# Side-chain choices in a minibinder for glucose 1-dehydrogenase

Target, glucose 1-dehydrogenase: MRLDGKVVLLTGASSGMGREMALLFAKEGAKVVAVARRKDRLEELSKEAVELNGEVTTLEGDVSKNEDIDKMVDFTMDKYGKIDVLINNAGVLDNFTPVGELTDELWDKVLNINLTAPMKLMRKVLPIMEEQKQGNIINTSSLGGLHGGRAGAAYSASKFGLTGITKNVAYMYAEKGIRCNAICPGGVETEIMSQFQPSEFGMERIMKGTTNNIRSGSGKEIANIALFLASDESSFISGDTIVADAGWSAY

Starting minibinder: PTPDERYALQLLKLLAQYLRAVKIGQKELEEVIAAVARAKNLEEIIDLIVDHLRREIAKLKAEGKPDDDAVNYLRVAIRILQRVKNQ

Predicted complex (target, then binder):
């Protein structure tokens, strides 16, 4: 088992990628604290995880709220006494909104969830990992955190920022035994599309960049990358942004 | 497929993700995907998709309680596809 006995704090656990990560990590022996806002989705996850080698403990929480950030970290420490892996996977889309159509409300929401919340979680968890002299942070970024034509303006800014923080934490904490990496998926099939209301201008423009994209990935394909990064098999990798897009952006 | 055909196919793929997530017209969606896979050119691809989206809009409005968000998205997709067809 590749994660035997490791304690994992995972946000965005009700999403397709986050759900697959929770199940795969528990299958590999991890003790996963799986955080999401939707209680019904967490109950479904909990039922599916019953027979795995590790375990999944679900916790209702909103990463945009400081008290919930404190609660999820404190709960993990109270239950398991350590945090080996933090996965910042919670995120929201920005409707492919170009900057000229952005409202302050949409900008603030996207940055708060996609960038500020991961920063606050890392800020709270890093002292714990320093005391442990061991830690591993995995941030779900995006191709939109490496290239400007994959999403709207707020999403792009938030994911570029998350990519930048990933590299900074990796460098700043290298001598503390702490690693920090990002996964940058291309298109992944996900249920959050139900809230998607695209800008016509943004959608028309962004979709022109997809003509060489041969397929979407699955949440399971992304979870396999997260498993490798969470395991000791990747011990020499830190500060990296692993692109998973079937070659779409490689040209 | 030509670049414009790939573009139309990618729009259908994104639409399909949305329609599955909101559970609109699932049987009809699979039928149009199959028909598009057999289409011979850009015009046929676009006409199949647009005709499907128009039928779904009509069903949504006929239910007396239209999902305005769904109707709006489907209309956006139709306008984009028609511009591709008319290039």

All structures and binding outcomes here are computational predictions, not experimental measurements.

## Binder helices 1 and 4

Trial 1 applies P3N+I80T to the starting design. Binder P3, in helix 1, only grazes target T211, while I80, in helix 4, rests against target M203 and E204. Predicted binding is much weaker. The variant cannot be placed reliably, so its contacts are unknown. A small, polar threonine probably covers methionine poorly, though P3N may contribute.

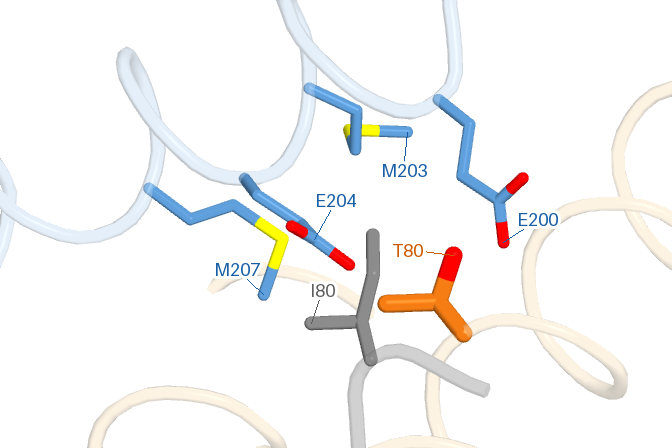
I80T near target M203 and E204, with the old side chain gray, the new one orange and target residues blue. Dashes in these pictures mark polar contacts in a single prediction; the discussion ignores those that don't recur across predictions.

Trial 2, A21K+I80V, alters the same isoleucine along with a helix 1 alanine that touches target M193 and S194. This variant is expected to be a far weaker binder than the start. No dependable pose emerges. Lysine may crowd the alanine's site, and valine may fall short of target M203.

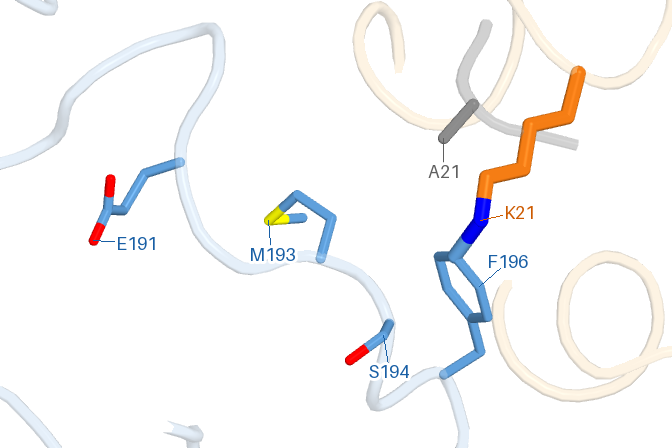
A21K beside target M193 and S194.

In trial 3, R6A+R79I replaces two binder arginines: R6 lies against target T211, and R79 forms a salt bridge with target E200. Predicted affinity is much lower, and the pose is uncertain. Isoleucine cannot pair with glutamate's negative charge, a plausible cost that cannot be separated from that of shortening R6.

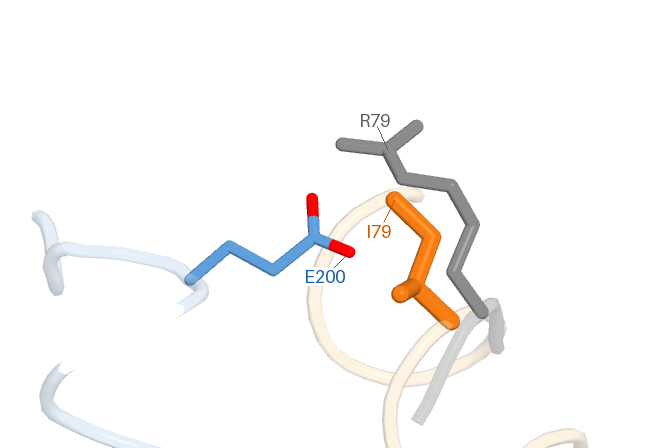
R79I, overlaid on the earlier pose, with target E200.

Trial 4 tests Y7K+I80Y. Besides I80, it changes binder Y7, which hydrogen-bonds to the backbone of target E204 and lies across M207, K208 and T211. The variant is predicted to bind far more weakly, with no clear placement. Lysine lacks tyrosine's broad ring, while a ring at position 80 may be too bulky.

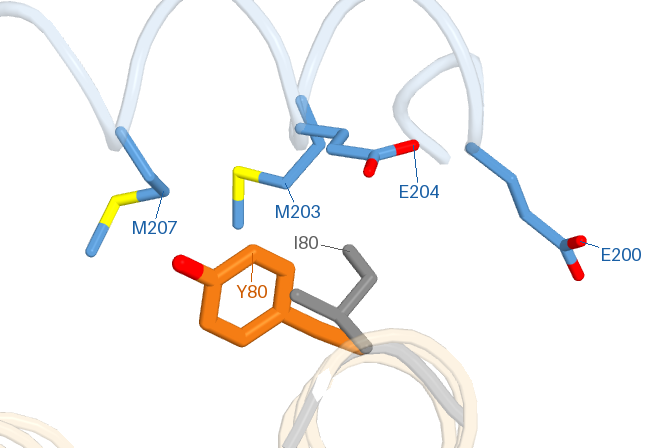
I80Y among target E200, M203, E204 and M207.

Trial 5, Y18V+Y73V, exchanges a tyrosine on each helix. Binder Y18 meets target S194, and Y73 sits against target F196, P198 and M203. Predicted binding is much weaker than for the start, and the geometry is unresolved. Valine is nonpolar but probably too short to cover the surface that one or both rings reach.

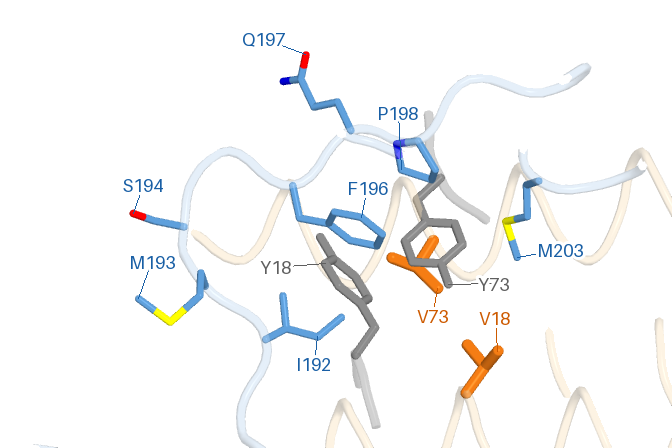
Y18V and Y73V with target S194, F196, P198 and M203.

Trial 6 introduces L14R+D69L. Binder L14, in helix 1, touches target M193 and M207; D69, in helix 4, touches target Q197 and hydrogen-bonds to it through its own backbone. Predicted affinity is far lower. The binder shifts: R14 retains only target M207, L69 meets target Q195 and Q197 without the hydrogen bond, and Y18 and A21 leave target S194. A charge between two methionines is a likely cause, though neither substitution is tested alone.

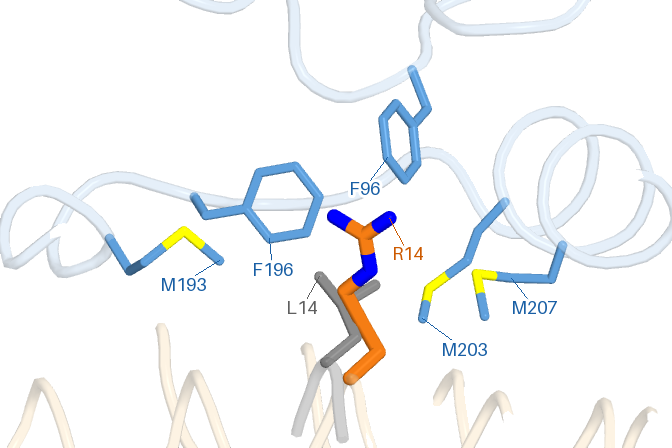
L14R near target M193, F196, M203 and M207.

Trial 7 is the single substitution K13H, at a helix 1 position that only brushes target I214, R215 and S216. The result is expected to be a much weaker binder, and it has no trustworthy pose. Such faint contacts do not explain so large an effect.

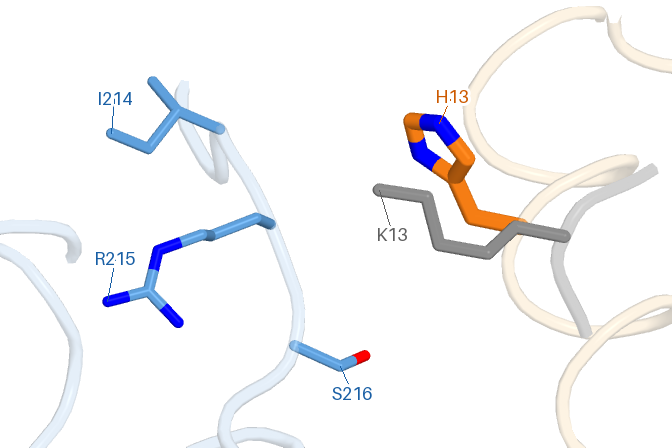
K13H beside target I214, R215 and S216.

Trial 8, L11V+I80R, changes two binder residues that both lean on target M203. Predicted binding is far weaker, with no reliable arrangement of the chains. Although target glutamates lie near position 80, the site may need nonpolar cover for the methionine more than another charge. Shortening L11 could uncover it further.

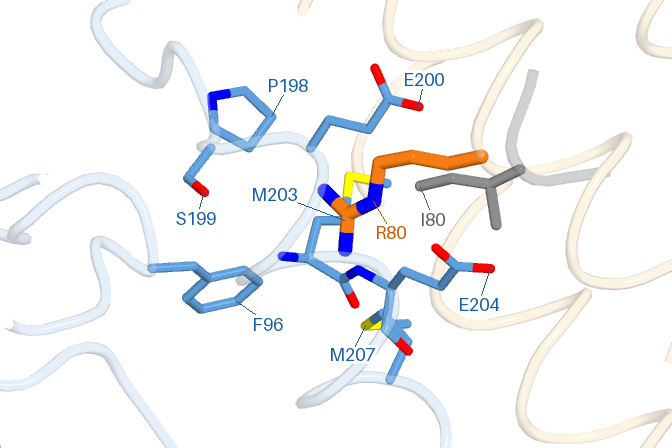
I80R, overlaid on the earlier pose, near target E200, M203 and E204.

Trial 9 makes Y7N+Q10L in helix 1. Binder Y7 spans target M207, K208 and T211, while Q10 touches target T210 and hydrogen-bonds to the N213 backbone. The variant is predicted to bind much more weakly, and its placement is unclear. Asparagine offers little packing surface and leucine's side chain cannot hydrogen-bond, so either could be responsible.

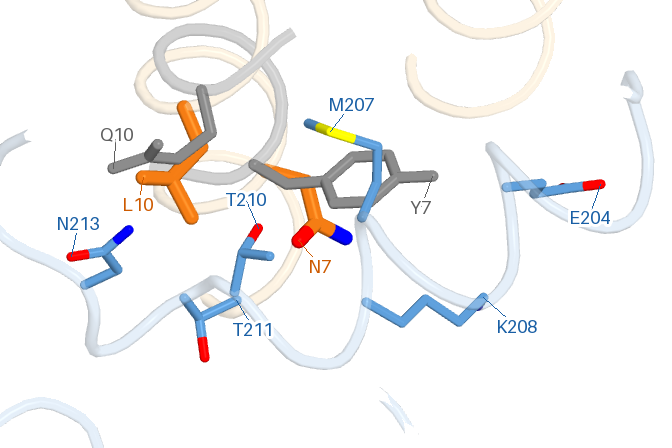
Y7N and Q10L with target E204, M207, T210, T211 and N213.

## The target's Q197 loop and neighboring helices

Trial 10 applies L15E+D69P, still to the starting design. Binder L15, in helix 1, has no consistent target contact, and D69 sits against target Q197. Predicted binding is stronger, making this the best design so far. P69 keeps the backbone hydrogen bond to Q197, and E15 stays out of steady contact. Binder L14 gains target M203, while Y18 trades target S194 for M193. Proline may steady the beginning of helix 4, but the gain belongs to the pair.

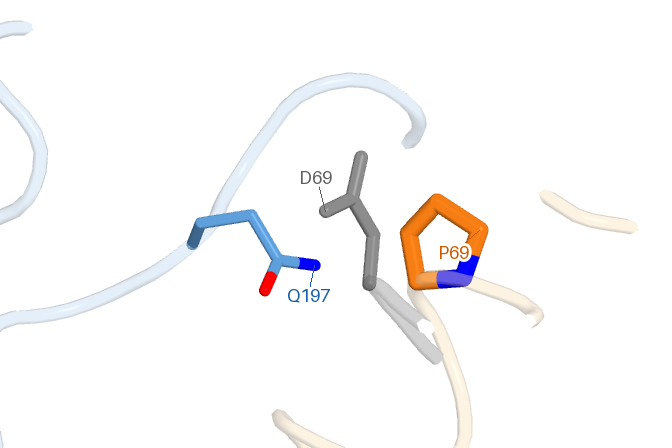
D69P beside target Q197.

Trial 11 adds Q10G+P69I to that design. Binder Q10 now hydrogen-bonds to the backbones of target T210 and N213, and P69 to target Q197. Predicted affinity is much lower, and no convincing pose is found. Glycine removes the bonding side chain and may loosen helix 1, while isoleucine gives up proline's rigidity.

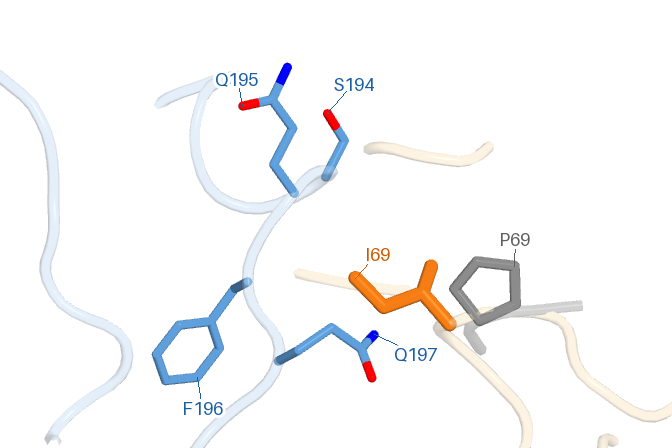
P69I, overlaid on the earlier pose, near target Q195, F196 and Q197.

In trial 12, I80L+R83M, binder I80 starts against target E200, M203 and E204, and R83 forms salt bridges with both glutamates. The variant is expected to be a far weaker binder than the best design so far. Its contacts cannot be assigned. Losing the charge pairing is a plausible reason, though leucine's different branching may matter too.

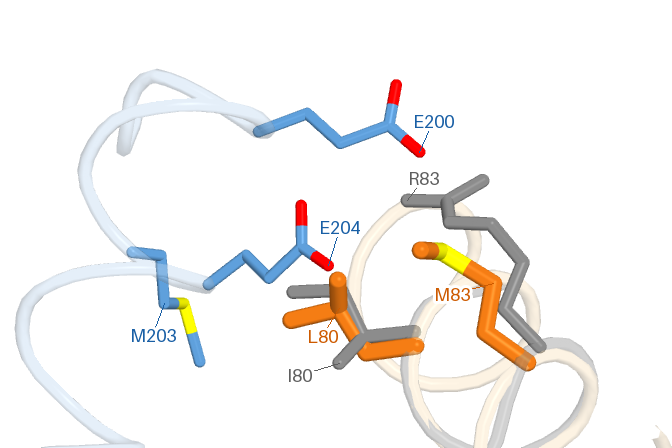
I80L and R83M facing target E200, M203 and E204.

Trial 13, R79Y+I80K, replaces the binder arginine paired with target E200 and the adjacent isoleucine on target M203. Predicted binding is much weaker, with the pose undetermined. Net charge is preserved, which suggests that the placement of charged and nonpolar groups matters here.

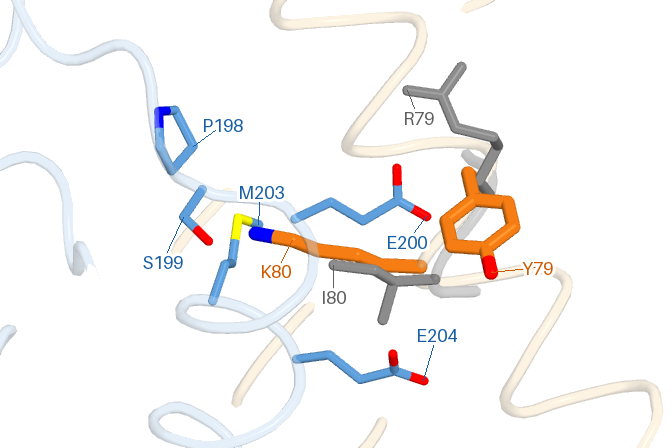
R79Y and I80K, overlaid on the earlier pose, with target E200, M203 and E204.

Trial 14 tests A70N, at a helix 4 residue in marginal contact with target Q197. Predicted affinity is lower. N70 remains just as peripheral, and binder Y18 loses target M193. Asparagine suits a helix less well than alanine does, so the effect may be indirect.

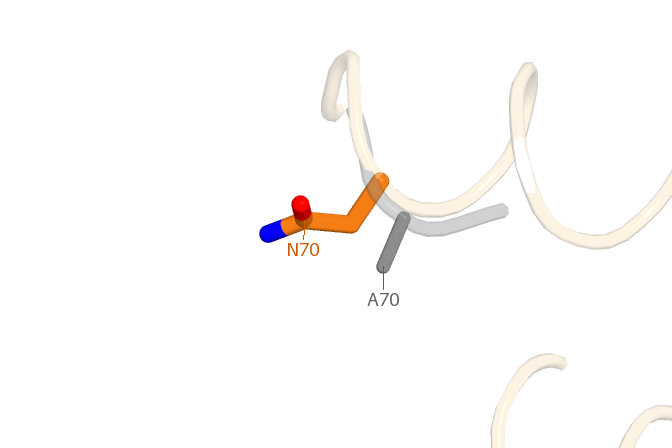
A70N, with no target residue close enough to draw.

Trial 15 combines A21Y+N72T. Binder A21 lies against target M193 and S194, and N72, in helix 4, hydrogen-bonds to target Q197. The variant is predicted to bind far more weakly and cannot be positioned with confidence. Like lysine earlier, tyrosine may be too large for position 21, and threonine may not reach Q197.

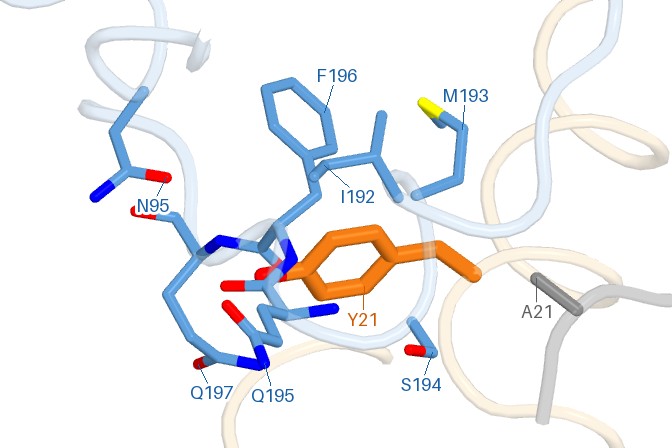
A21Y, overlaid on the earlier pose, near target M193 and S194.

## The binder's supporting helices and the interface rim

Trial 16 makes L53N in binder helix 3, at a position with no regular target contact. Predicted binding is stronger, and L53N joins L15E+D69P in the best design so far. N53 makes no steady contact either. Elsewhere, binder R6 gains a hydrogen bond to the target T211 backbone and L11 picks up target M203, while N72 loses its bond to target Q197. The helices may settle differently, but the contacts give no direct explanation.

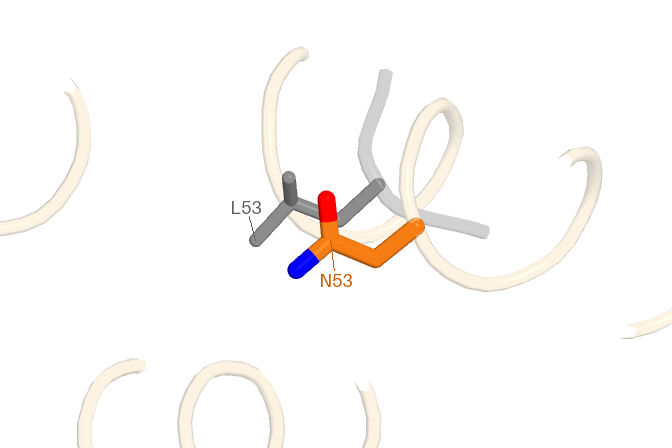
L53N, with no target residue near enough to show.

Trial 17 adds Q17M+V76I. Binder Q17, in helix 1, touches target M193, and V76, in helix 4, touches target E200. This variant is predicted to bind more tightly, and both substitutions are carried forward. M17 reaches target E189 as well as M193, and I76 stays on E200. Hydrogen bonds disappear from binder R6 to target T211, and from binder Y18 and P69 to target Q197. Added nonpolar surface at either position may outweigh those losses.

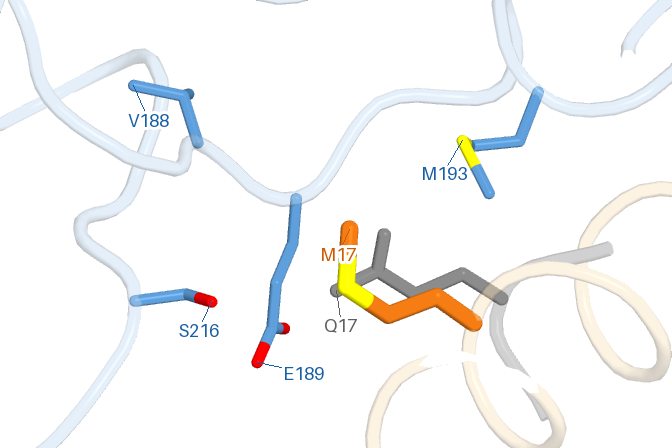
Q17M beside target E189 and M193.

Trial 18 tests V32L+I76M. Binder V32, in helix 2, has no lasting target contact, while I76 rests on target E200. Predicted affinity is lower than for the best design so far. L32 still makes no steady contact, M76 extends to target P198 and M203 while keeping E200, and binder Q10 loses its hydrogen bond to the target T210 backbone. Wider contact need not help: methionine's flexibility may carry a cost, or L32 may disturb the fold.

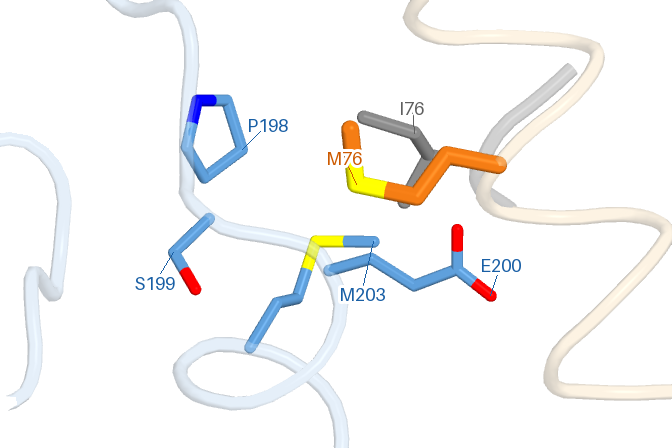
I76M near target P198, E200 and M203.

## The whole interface

The best design overall comes from trial 17 and carries L15E+Q17M+L53N+D69P+V76I. Its interface is modelled with confidence, and its predicted binding is much stronger than that of the start.

Final sequence: PTPDERYALQLLKLEAMYLRAVKIGQKELEEVIAAVARAKNLEEIIDLIVDHNRREIAKLKAEGKPDDPAVNYLRIAIRILQRVKNQ

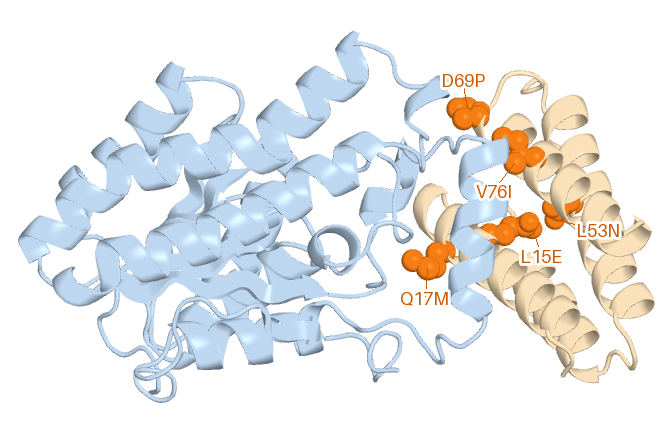
The final complex, with the target pale blue, the binder pale orange and side chains that differ from the start as orange spheres.

The predictions favor nonpolar cover for target M193, F196, M203 and M207. The binder supplies it through aliphatic L11, L14 and I80, aromatic Y7, Y18 and Y73, and M17. Around this patch, they favor arginines at binder positions 79 and 83 facing target E200 and E204, and glutamine at 10 for hydrogen bonds to the target backbone. The preferred binder also keeps K13 and small alanines at 21 and 70, and has proline at 69 and isoleucine at 76, with E15 and N53 outside steady contact.

The predictions argue against charges at binder positions 14 or 80, bulk at 21, smaller replacements for the tyrosines, and removal of the salt bridges. Every variant that replaces I80 has much weaker predicted binding, but each also carries a second substitution. Most of these preferences come from such pairs, so they support the overall pattern more firmly than any single residue choice.